Scientist: What is the target, and where does the binder sit?

Colleague: The target is fructose-6-phosphate aldolase, possibly just one domain of it. The binder is a nanobody, placed on a site made mostly of strands and loops that mixes hydrophobic and charged side chains. Every structure and binding effect here is calculated, with nothing measured.

Scientist: The target sequence is: MYIIKVKGKAKIPDYIQLRDEQFVLIAYFRADRPLKDLHRYGLEGKEEPLAAVIASLAFGKLQKLEV

The starting nanobody is: QVQLVESGGGLVQPGGSLRLSCAASGFTFSRSFMNWVRQPPGKGLEWVSGIVGLTGSETYADSVEGRFTIIRDNDKKMVYLQMTSLKTEDTAVYYCAKDNVSDFGGHPPVRGRWSEGQGTQVTVSS

Here is the predicted structure of the unmutated complex.
Amino acid sequence: MYIIKVKGKAKIPDYIQLRDEQFVLIAYFRADRPLKDLHRYGLEGKEEPLAAVIASLAFGKLQKLEV
Amino acid sequence: QVQLVESGGGLVQPGGSLRLSCAASGFTFSRSFMNWVRQPPGKGLEWVSGIVGLTGSETYADSVEGRFTIIRDNDKKMVYLQMTSLKTEDTAVYYCAKDNVSDFGGHPPVRGRWSEGQGTQVTVSS
């Protein structure tokens, strides 16, 4: 699974993209909101480690997600 | 029906430049999330760059950052990939791909479709 932090602009907040191993977009959500519904992506119980990853991500870069 | 047609590939020397074009039709282009992906000879797909619809924010793979620029023209319904400082490892077939996203809060676990065209070959060789 891959993750990209997308920089917001003006009144549009930063967003997170999750992509599968074929780079298909599977999730797109606000970076500034509490994480929820992570069971949909096989990330149930990973709220804290994922929030830490999101906080440390550089913008605009595809990164392998390993949590 | 979504239609994406890539063009502008060719043979170029290392250090050279090339601009790829992607002509889009059959969908609301200005809100779309567009990507370039590539397939080097004998290898799997590699994501190269993306651009989101609302903000125009650009994303890049580490291997191309600082050398490639993704460009969107909503009036012409075109996406471009401006490539500079080309290396032999940039040799690949390049595909334009549209993400299949819900515009208004839906949760479609949609298996995305990549480009409907055949791609465009870029060859970087001395």

Numbering runs sequentially along each chain, with no antibody scheme. What happens when the binder takes Asp99 to Leu and Arg111 to Lys?

Colleague: Computed binding goes down sharply, and the candidate cannot be placed reliably. Asp99 forms a salt bridge with target Arg19 and rests against target Leu25, while Arg111 has no stable contact. Losing the charge pair is the likelier cause, though the mutations come together. The start remains our baseline, the best design so far.

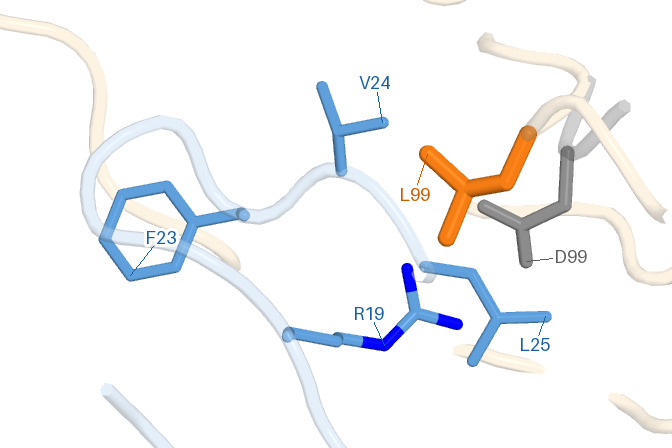
Asp99 to Leu is overlaid on the earlier pose near target Arg19 and Leu25, with the old side chain gray, the new one orange and target residues blue. Each close-up shows one of several predicted models, with close polar atoms joined by dashes; some don't hold up in repeat predictions, and the text doesn't count them.

Scientist: What about His107 to Val?

Colleague: Predicted binding is essentially unchanged, so the baseline stays. Histidine lies against Arg40 in a target helix, whereas valine only grazes target Ile26, Arg40 and Tyr41. The histidine contact appears to be worth little.

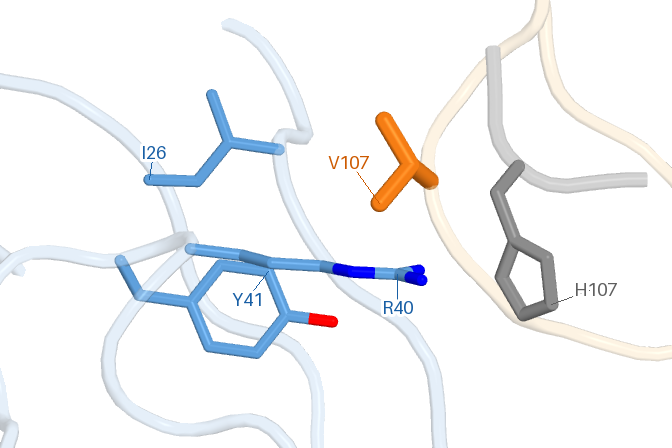
His107 to Val is shown with target Ile26, Arg40 and Tyr41.

Scientist: And His107 to Val together with Phe104 to Tyr?

Colleague: The calculation has no clear preference, and neither is kept. Neither ring at 104 holds a steady contact. Val107 gives up target Arg40 and brushes target Tyr28, while binder Pro109 settles against target Ile26.

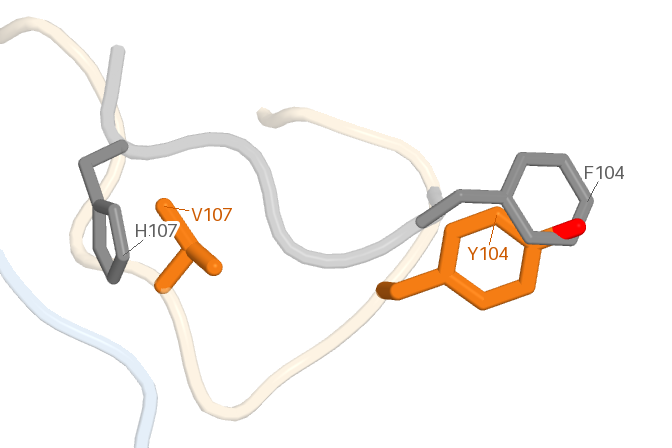
His107 to Val and Phe104 to Tyr are shown with the old binder overlaid on the new pose and no target residue close enough to draw.

Scientist: How do Val52 to Pro and Arg111 to Lys fare?

Colleague: They are predicted to impair binding. Val52 sits against Val6 on a target strand, which proline hardly reaches, and position 111 stays uninvolved. Hydrogen bonds shift too: binder Thr55 gains one to target Tyr28, but binder Tyr60 loses its backbone bond to target Gly60. Proline's constrained backbone may unsettle this region.

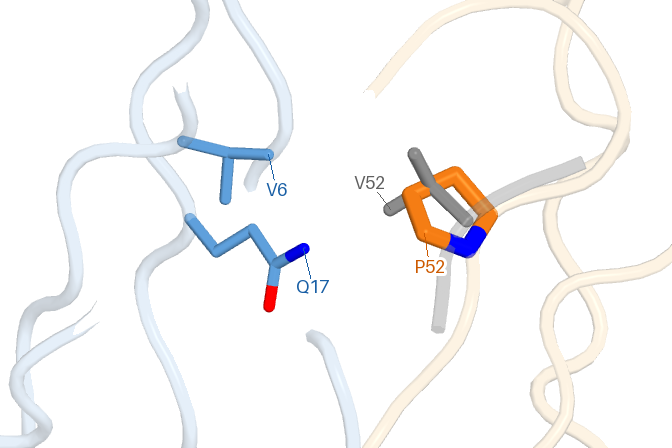
Val52 to Pro is shown with target Val6 and Gln17.

Scientist: What of Ser57 to Gly with Val101 to Ile?

Colleague: The calculation disfavors the pair. Ser57 hydrogen-bonds to the backbone of target Lys7, and glycine has no hydroxyl to do so. Ile101 keeps valine's contact with target Leu25, and binder Phe104 gains one with target Tyr28, so suspicion falls on the glycine.

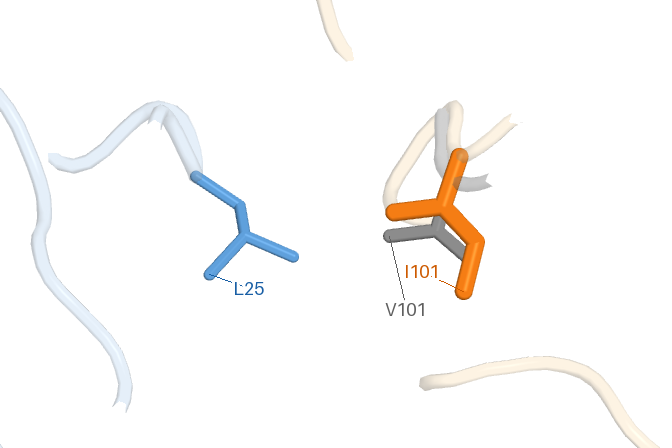
Val101 to Ile is shown beside target Leu25.

Scientist: Suppose Val101 to Ile comes with Gly112 to Lys instead?

Colleague: Computed binding goes up, and both mutations enter the baseline. Ile101 again meets target Leu25, and binder Phe104 again gains target Tyr28. Lys112, like glycine, only skims target Val24. Neither mutation can take sole credit, but the result strengthens the case against Gly57.

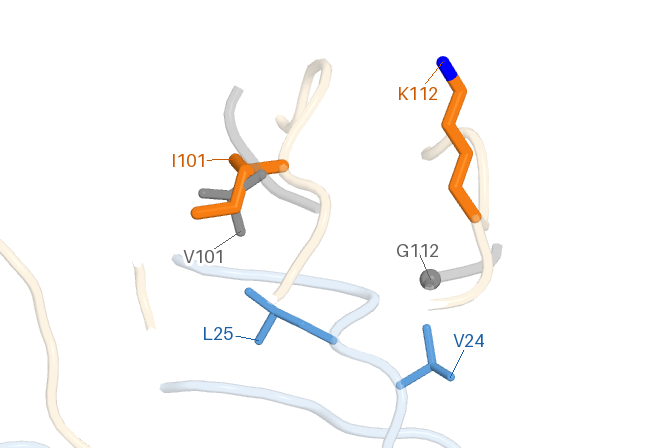
Val101 to Ile and Gly112 to Lys are shown with target Val24 and Leu25.

Scientist: What does Thr55 to Trp do?

Colleague: It is predicted to impair binding. Threonine nestles against target loop residues Lys9 and Ile12. Tryptophan retains Ile12 and a backbone hydrogen bond to Lys9, but no longer packs against Lys9, and binder Leu54 loses Ile12. The bulky ring probably disturbs the fit, despite a new salt bridge from binder Glu58 to Lys9.

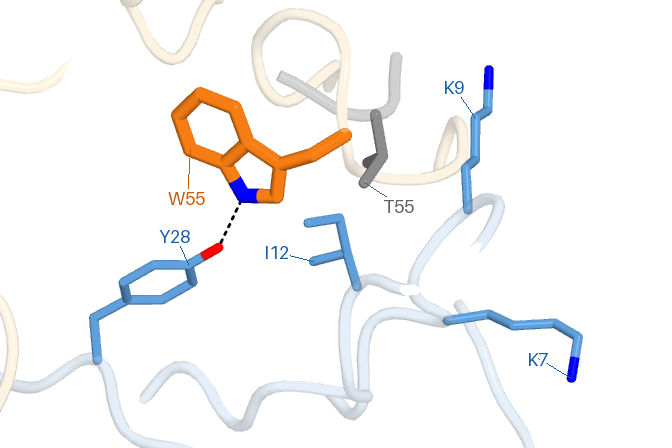
Thr55 to Trp is shown with target Lys7, Lys9, Ile12 and Tyr28.

Scientist: And Val52 to Thr with Pro108 to Val?

Colleague: This candidate is disfavored by the calculation. Threonine is shaped like valine but is polar, and its contact with target Val6 fades. Position 108 is marginal before and after. Binder Ile101 gains target Tyr28 and binder Arg113 hydrogen-bonds to target Gln22, without compensating. Both replacements of Val52 loosen the same hydrophobic contact, which suggests it matters, though neither comes alone.

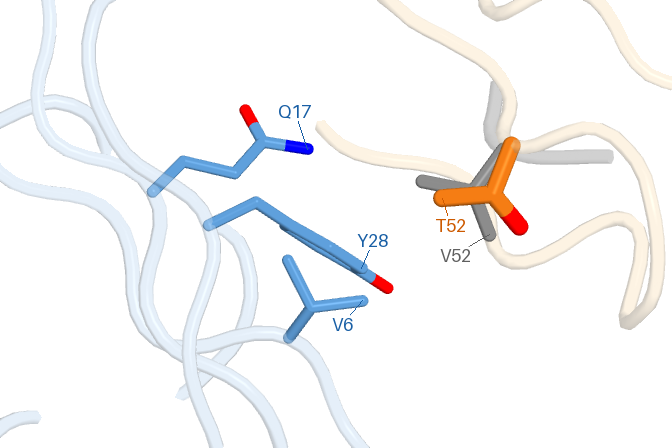
Val52 to Thr is shown with target Val6, Gln17 and Tyr28.

Scientist: How about Pro109 to Val and Arg113 to Asn?

Colleague: Computed binding goes down steeply. Position 109 loses faint contacts with target Ile26 and Arg40, position 113 loses one with target Gln22, and binder Phe104 leaves target Tyr28. These modest changes do not explain so large a drop.

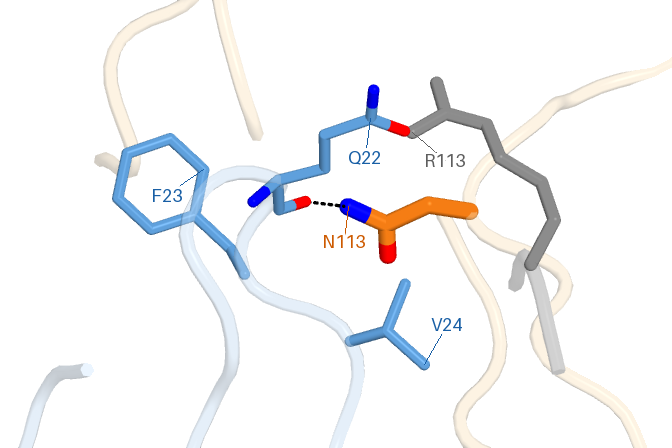
Arg113 to Asn is shown near target Gln22, Phe23 and Val24, with the old binder overlaid on the new pose.

Scientist: What happens with Thr59 to Gln?

Colleague: The calculation favors it, and Gln59 joins the baseline. Both residues lie against target Ile4 and Gly60, and binder Phe104 actually loses target Tyr28. The longer, flexible glutamine may fit more comfortably, but the contacts do not show why.

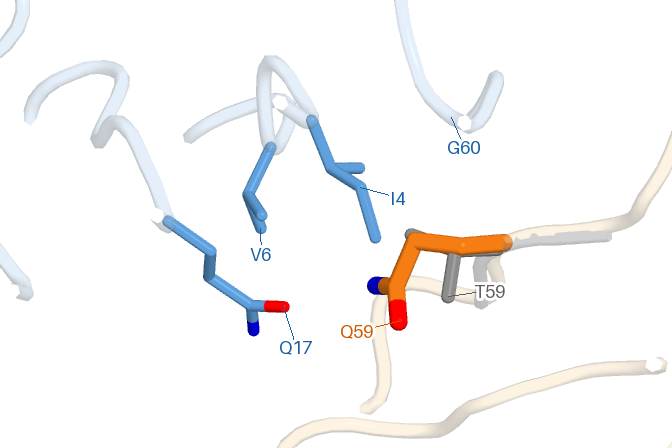
Thr59 to Gln is shown with target Ile4, Val6, Gln17 and Gly60.

Scientist: And Ser57 to Met?

Colleague: It is predicted to impair binding severely. Methionine packs against target Val6, Lys7 and Phe59 but forfeits the hydrogen bond to the Lys7 backbone. Taken with the glycine candidate, this suggests that a well-placed hydroxyl matters more here than added hydrophobic surface.

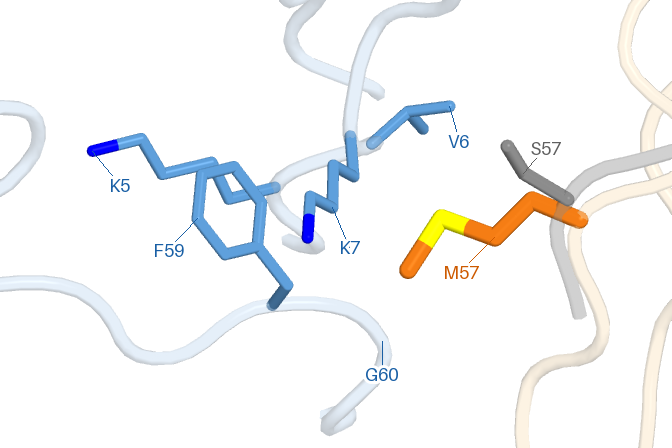
Ser57 to Met is shown with target Val6, Lys7 and Phe59.

Scientist: What does Asp99 to Trp give?

Colleague: Computed binding goes far down, leaving no dependable pose. A large neutral ring cannot replace the salt bridge to target Arg19, and it may crowd the site. This time the effect belongs to position 99 alone.

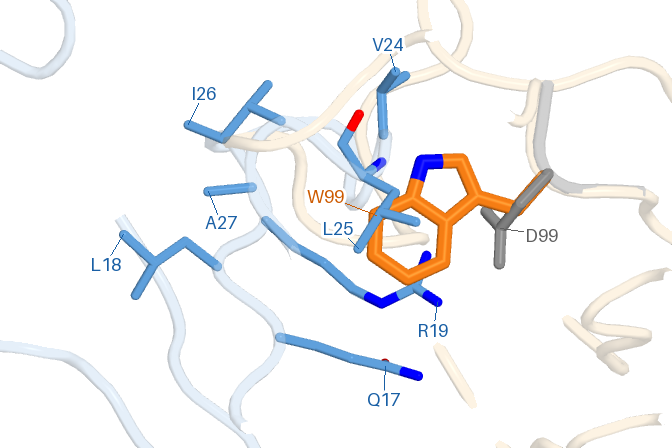
Asp99 to Trp is overlaid on the earlier pose near target Gln17, Arg19 and Leu25.

Scientist: How do Asn35 to Gln and His107 to Trp fare?

Colleague: They are strongly disfavored by the calculation. Asn35 hydrogen-bonds to target Arg19, while glutamine, one carbon longer, hardly contacts it. Trp107 reaches target Ala27 and Tyr41, whereas His107 has no steady partner in this baseline. The geometry around Arg19 may be exacting, though tryptophan could share the blame.

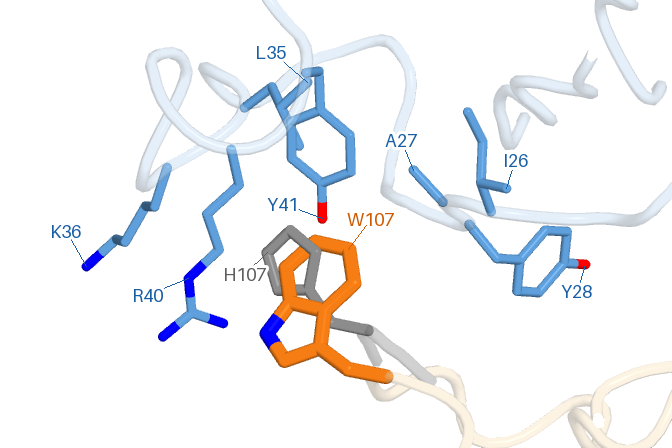
His107 to Trp is shown with target Ala27, Tyr28, Arg40 and Tyr41.

Scientist: What about Ser57 to Gln with Trp114 to Gln?

Colleague: The pair is predicted to impair binding greatly, and its placement is uncertain. It removes both the serine that bonds to target Lys7 and the ring that rests on target Phe23. Either loss could be responsible.

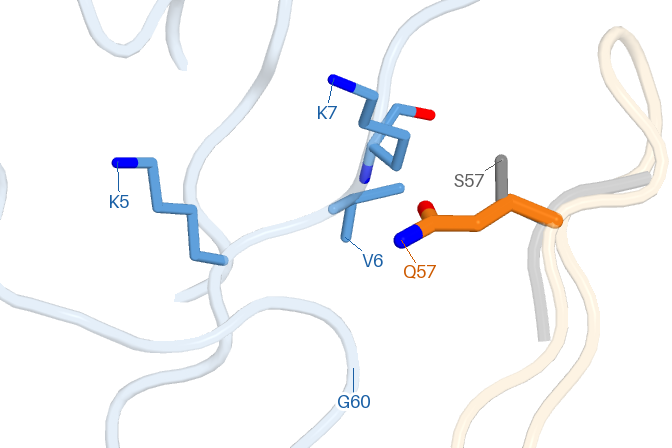
Ser57 to Gln is overlaid on the earlier pose near target Val6, Lys7 and Gly60.

Scientist: And Ile101 to Gly?

Colleague: Computed binding holds about level, and the baseline keeps isoleucine. Glycine abandons target Leu25, so that contact seems dispensable, perhaps because binder Phe33 and Asp99 also cover this leucine.

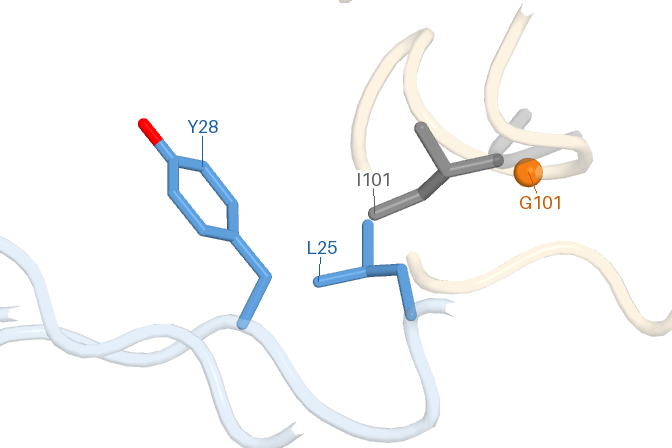
Ile101 to Gly is shown with target Leu25 and Tyr28.

Scientist: What comes of Gln59 to Val and Asp99 to Ile?

Colleague: The calculation heavily disfavors them and finds no trustworthy pose. Gln59 ordinarily meets target Ile4 and Gly60, and valine's effect there cannot be separated out. Isoleucine, like leucine and tryptophan, removes the charge facing target Arg19, the likely common cause.

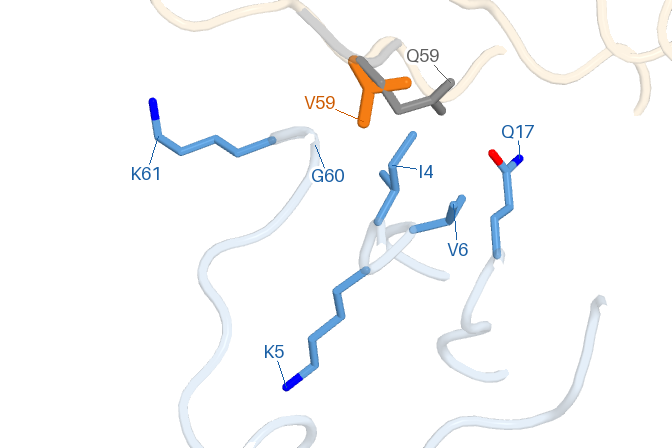
Gln59 to Val is overlaid on the earlier pose near target Ile4, Val6 and Gly60.

Scientist: What about Gly106 to Arg with His107 to Val?

Colleague: They are predicted to improve binding, and both pass into the baseline. Neither old residue has a stable contact, nor does Arg106, but Val107 now lies along target Leu25, Ile26, Ala27 and Tyr28. That largely hydrophobic stretch plausibly suits valine. Since the same mutation is neutral in the starting design, any benefit seems to depend on Arg106 or the other retained mutations.

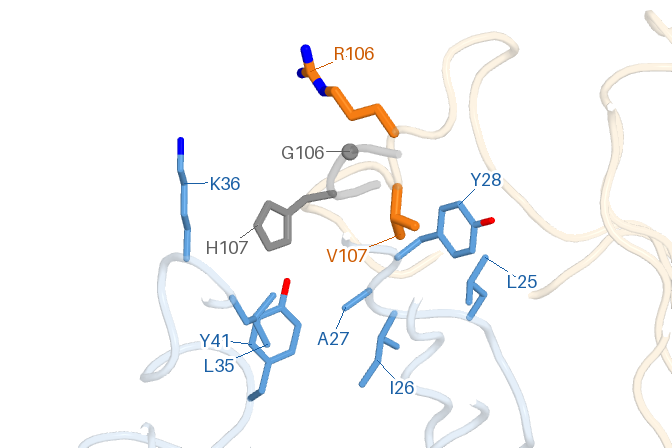
His107 to Val and Gly106 to Arg are shown with target Leu25, Ile26, Ala27 and Tyr28.

Scientist: How do Phe33 to Trp and Gln59 to His do?

Colleague: Computed binding goes down drastically, with no reliable placement. Phe33 fits against target Leu25 and Tyr28, and Gln59 against target Ile4 and Gly60. A larger ring at 33 or a stiffer side chain at 59 might spoil that fit.

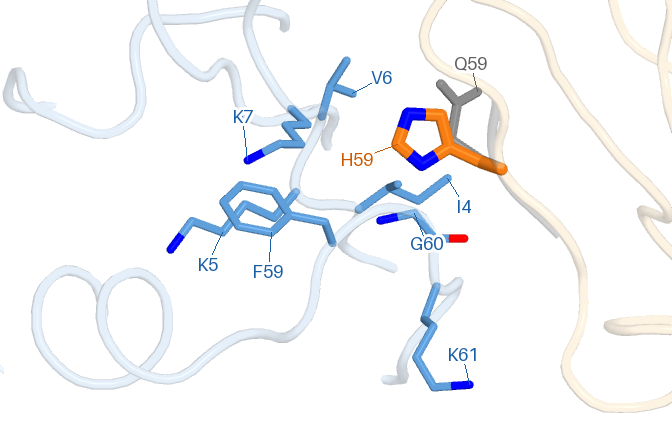
Gln59 to His is overlaid on the earlier pose near target Ile4, Val6 and Gly60.

Scientist: And Gln59 to Thr with Arg111 to Gly?

Colleague: This candidate is strongly disfavored by the calculation. Threonine still meets target Ile4 and Gly60 but reverses an earlier gain. Arg111 leans on target Ile26 in this baseline, and glycine loses that contact and may loosen the loop. Both mutations could contribute.

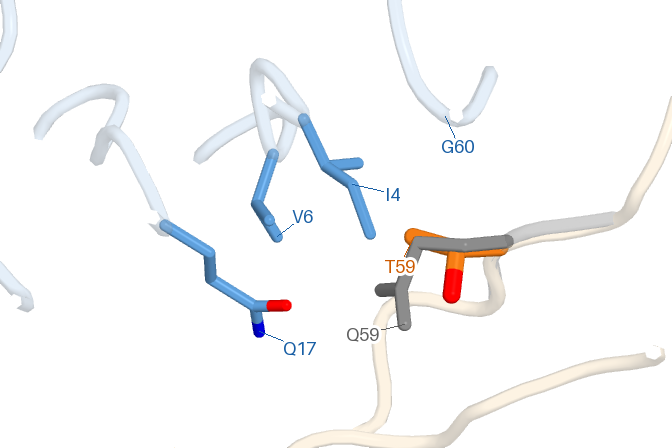
Gln59 to Thr is shown with target Ile4, Val6, Gln17 and Gly60.

Scientist: Which design comes out best overall?

Colleague: The one carrying Thr59 to Gln, Val101 to Ile, Gly106 to Arg, His107 to Val and Gly112 to Lys. Its computed binding is far above the start's, and its interface is predicted with confidence.

Its sequence is: QVQLVESGGGLVQPGGSLRLSCAASGFTFSRSFMNWVRQPPGKGLEWVSGIVGLTGSEQYADSVEGRFTIIRDNDKKMVYLQMTSLKTEDTAVYYCAKDNISDFGRVPPVRKRWSEGQGTQVTVSS

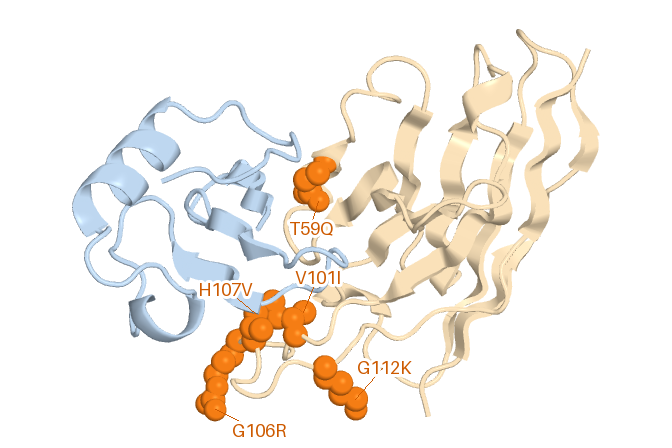
The final complex shows the target in pale blue and the binder in pale orange, with side chains that differ from the start as orange spheres.

Scientist: So what does this target want from a binder?

Colleague: The predictions favor short, precisely placed polar groups: Asp99, and probably Asn35, facing target Arg19, and Ser57 facing the target Lys7 backbone. They prefer glutamine to threonine at 59, and compact side chains nearby, with Val52 on target Val6 and Thr55 on target Lys9 and Ile12. In the final loop, Val107 and Arg111 appear useful around target Ile26.

The modelled interface also retains aromatic Phe33, Trp47 and Trp114 on hydrophobic target surfaces, and acidic Asp62 and Glu65 beside target Lys61, though no candidate isolates their value. The predictions argue against removing the charge at 99, giving up the hydroxyl at 57 or putting a bulky ring at 55, even when new contacts appear in exchange.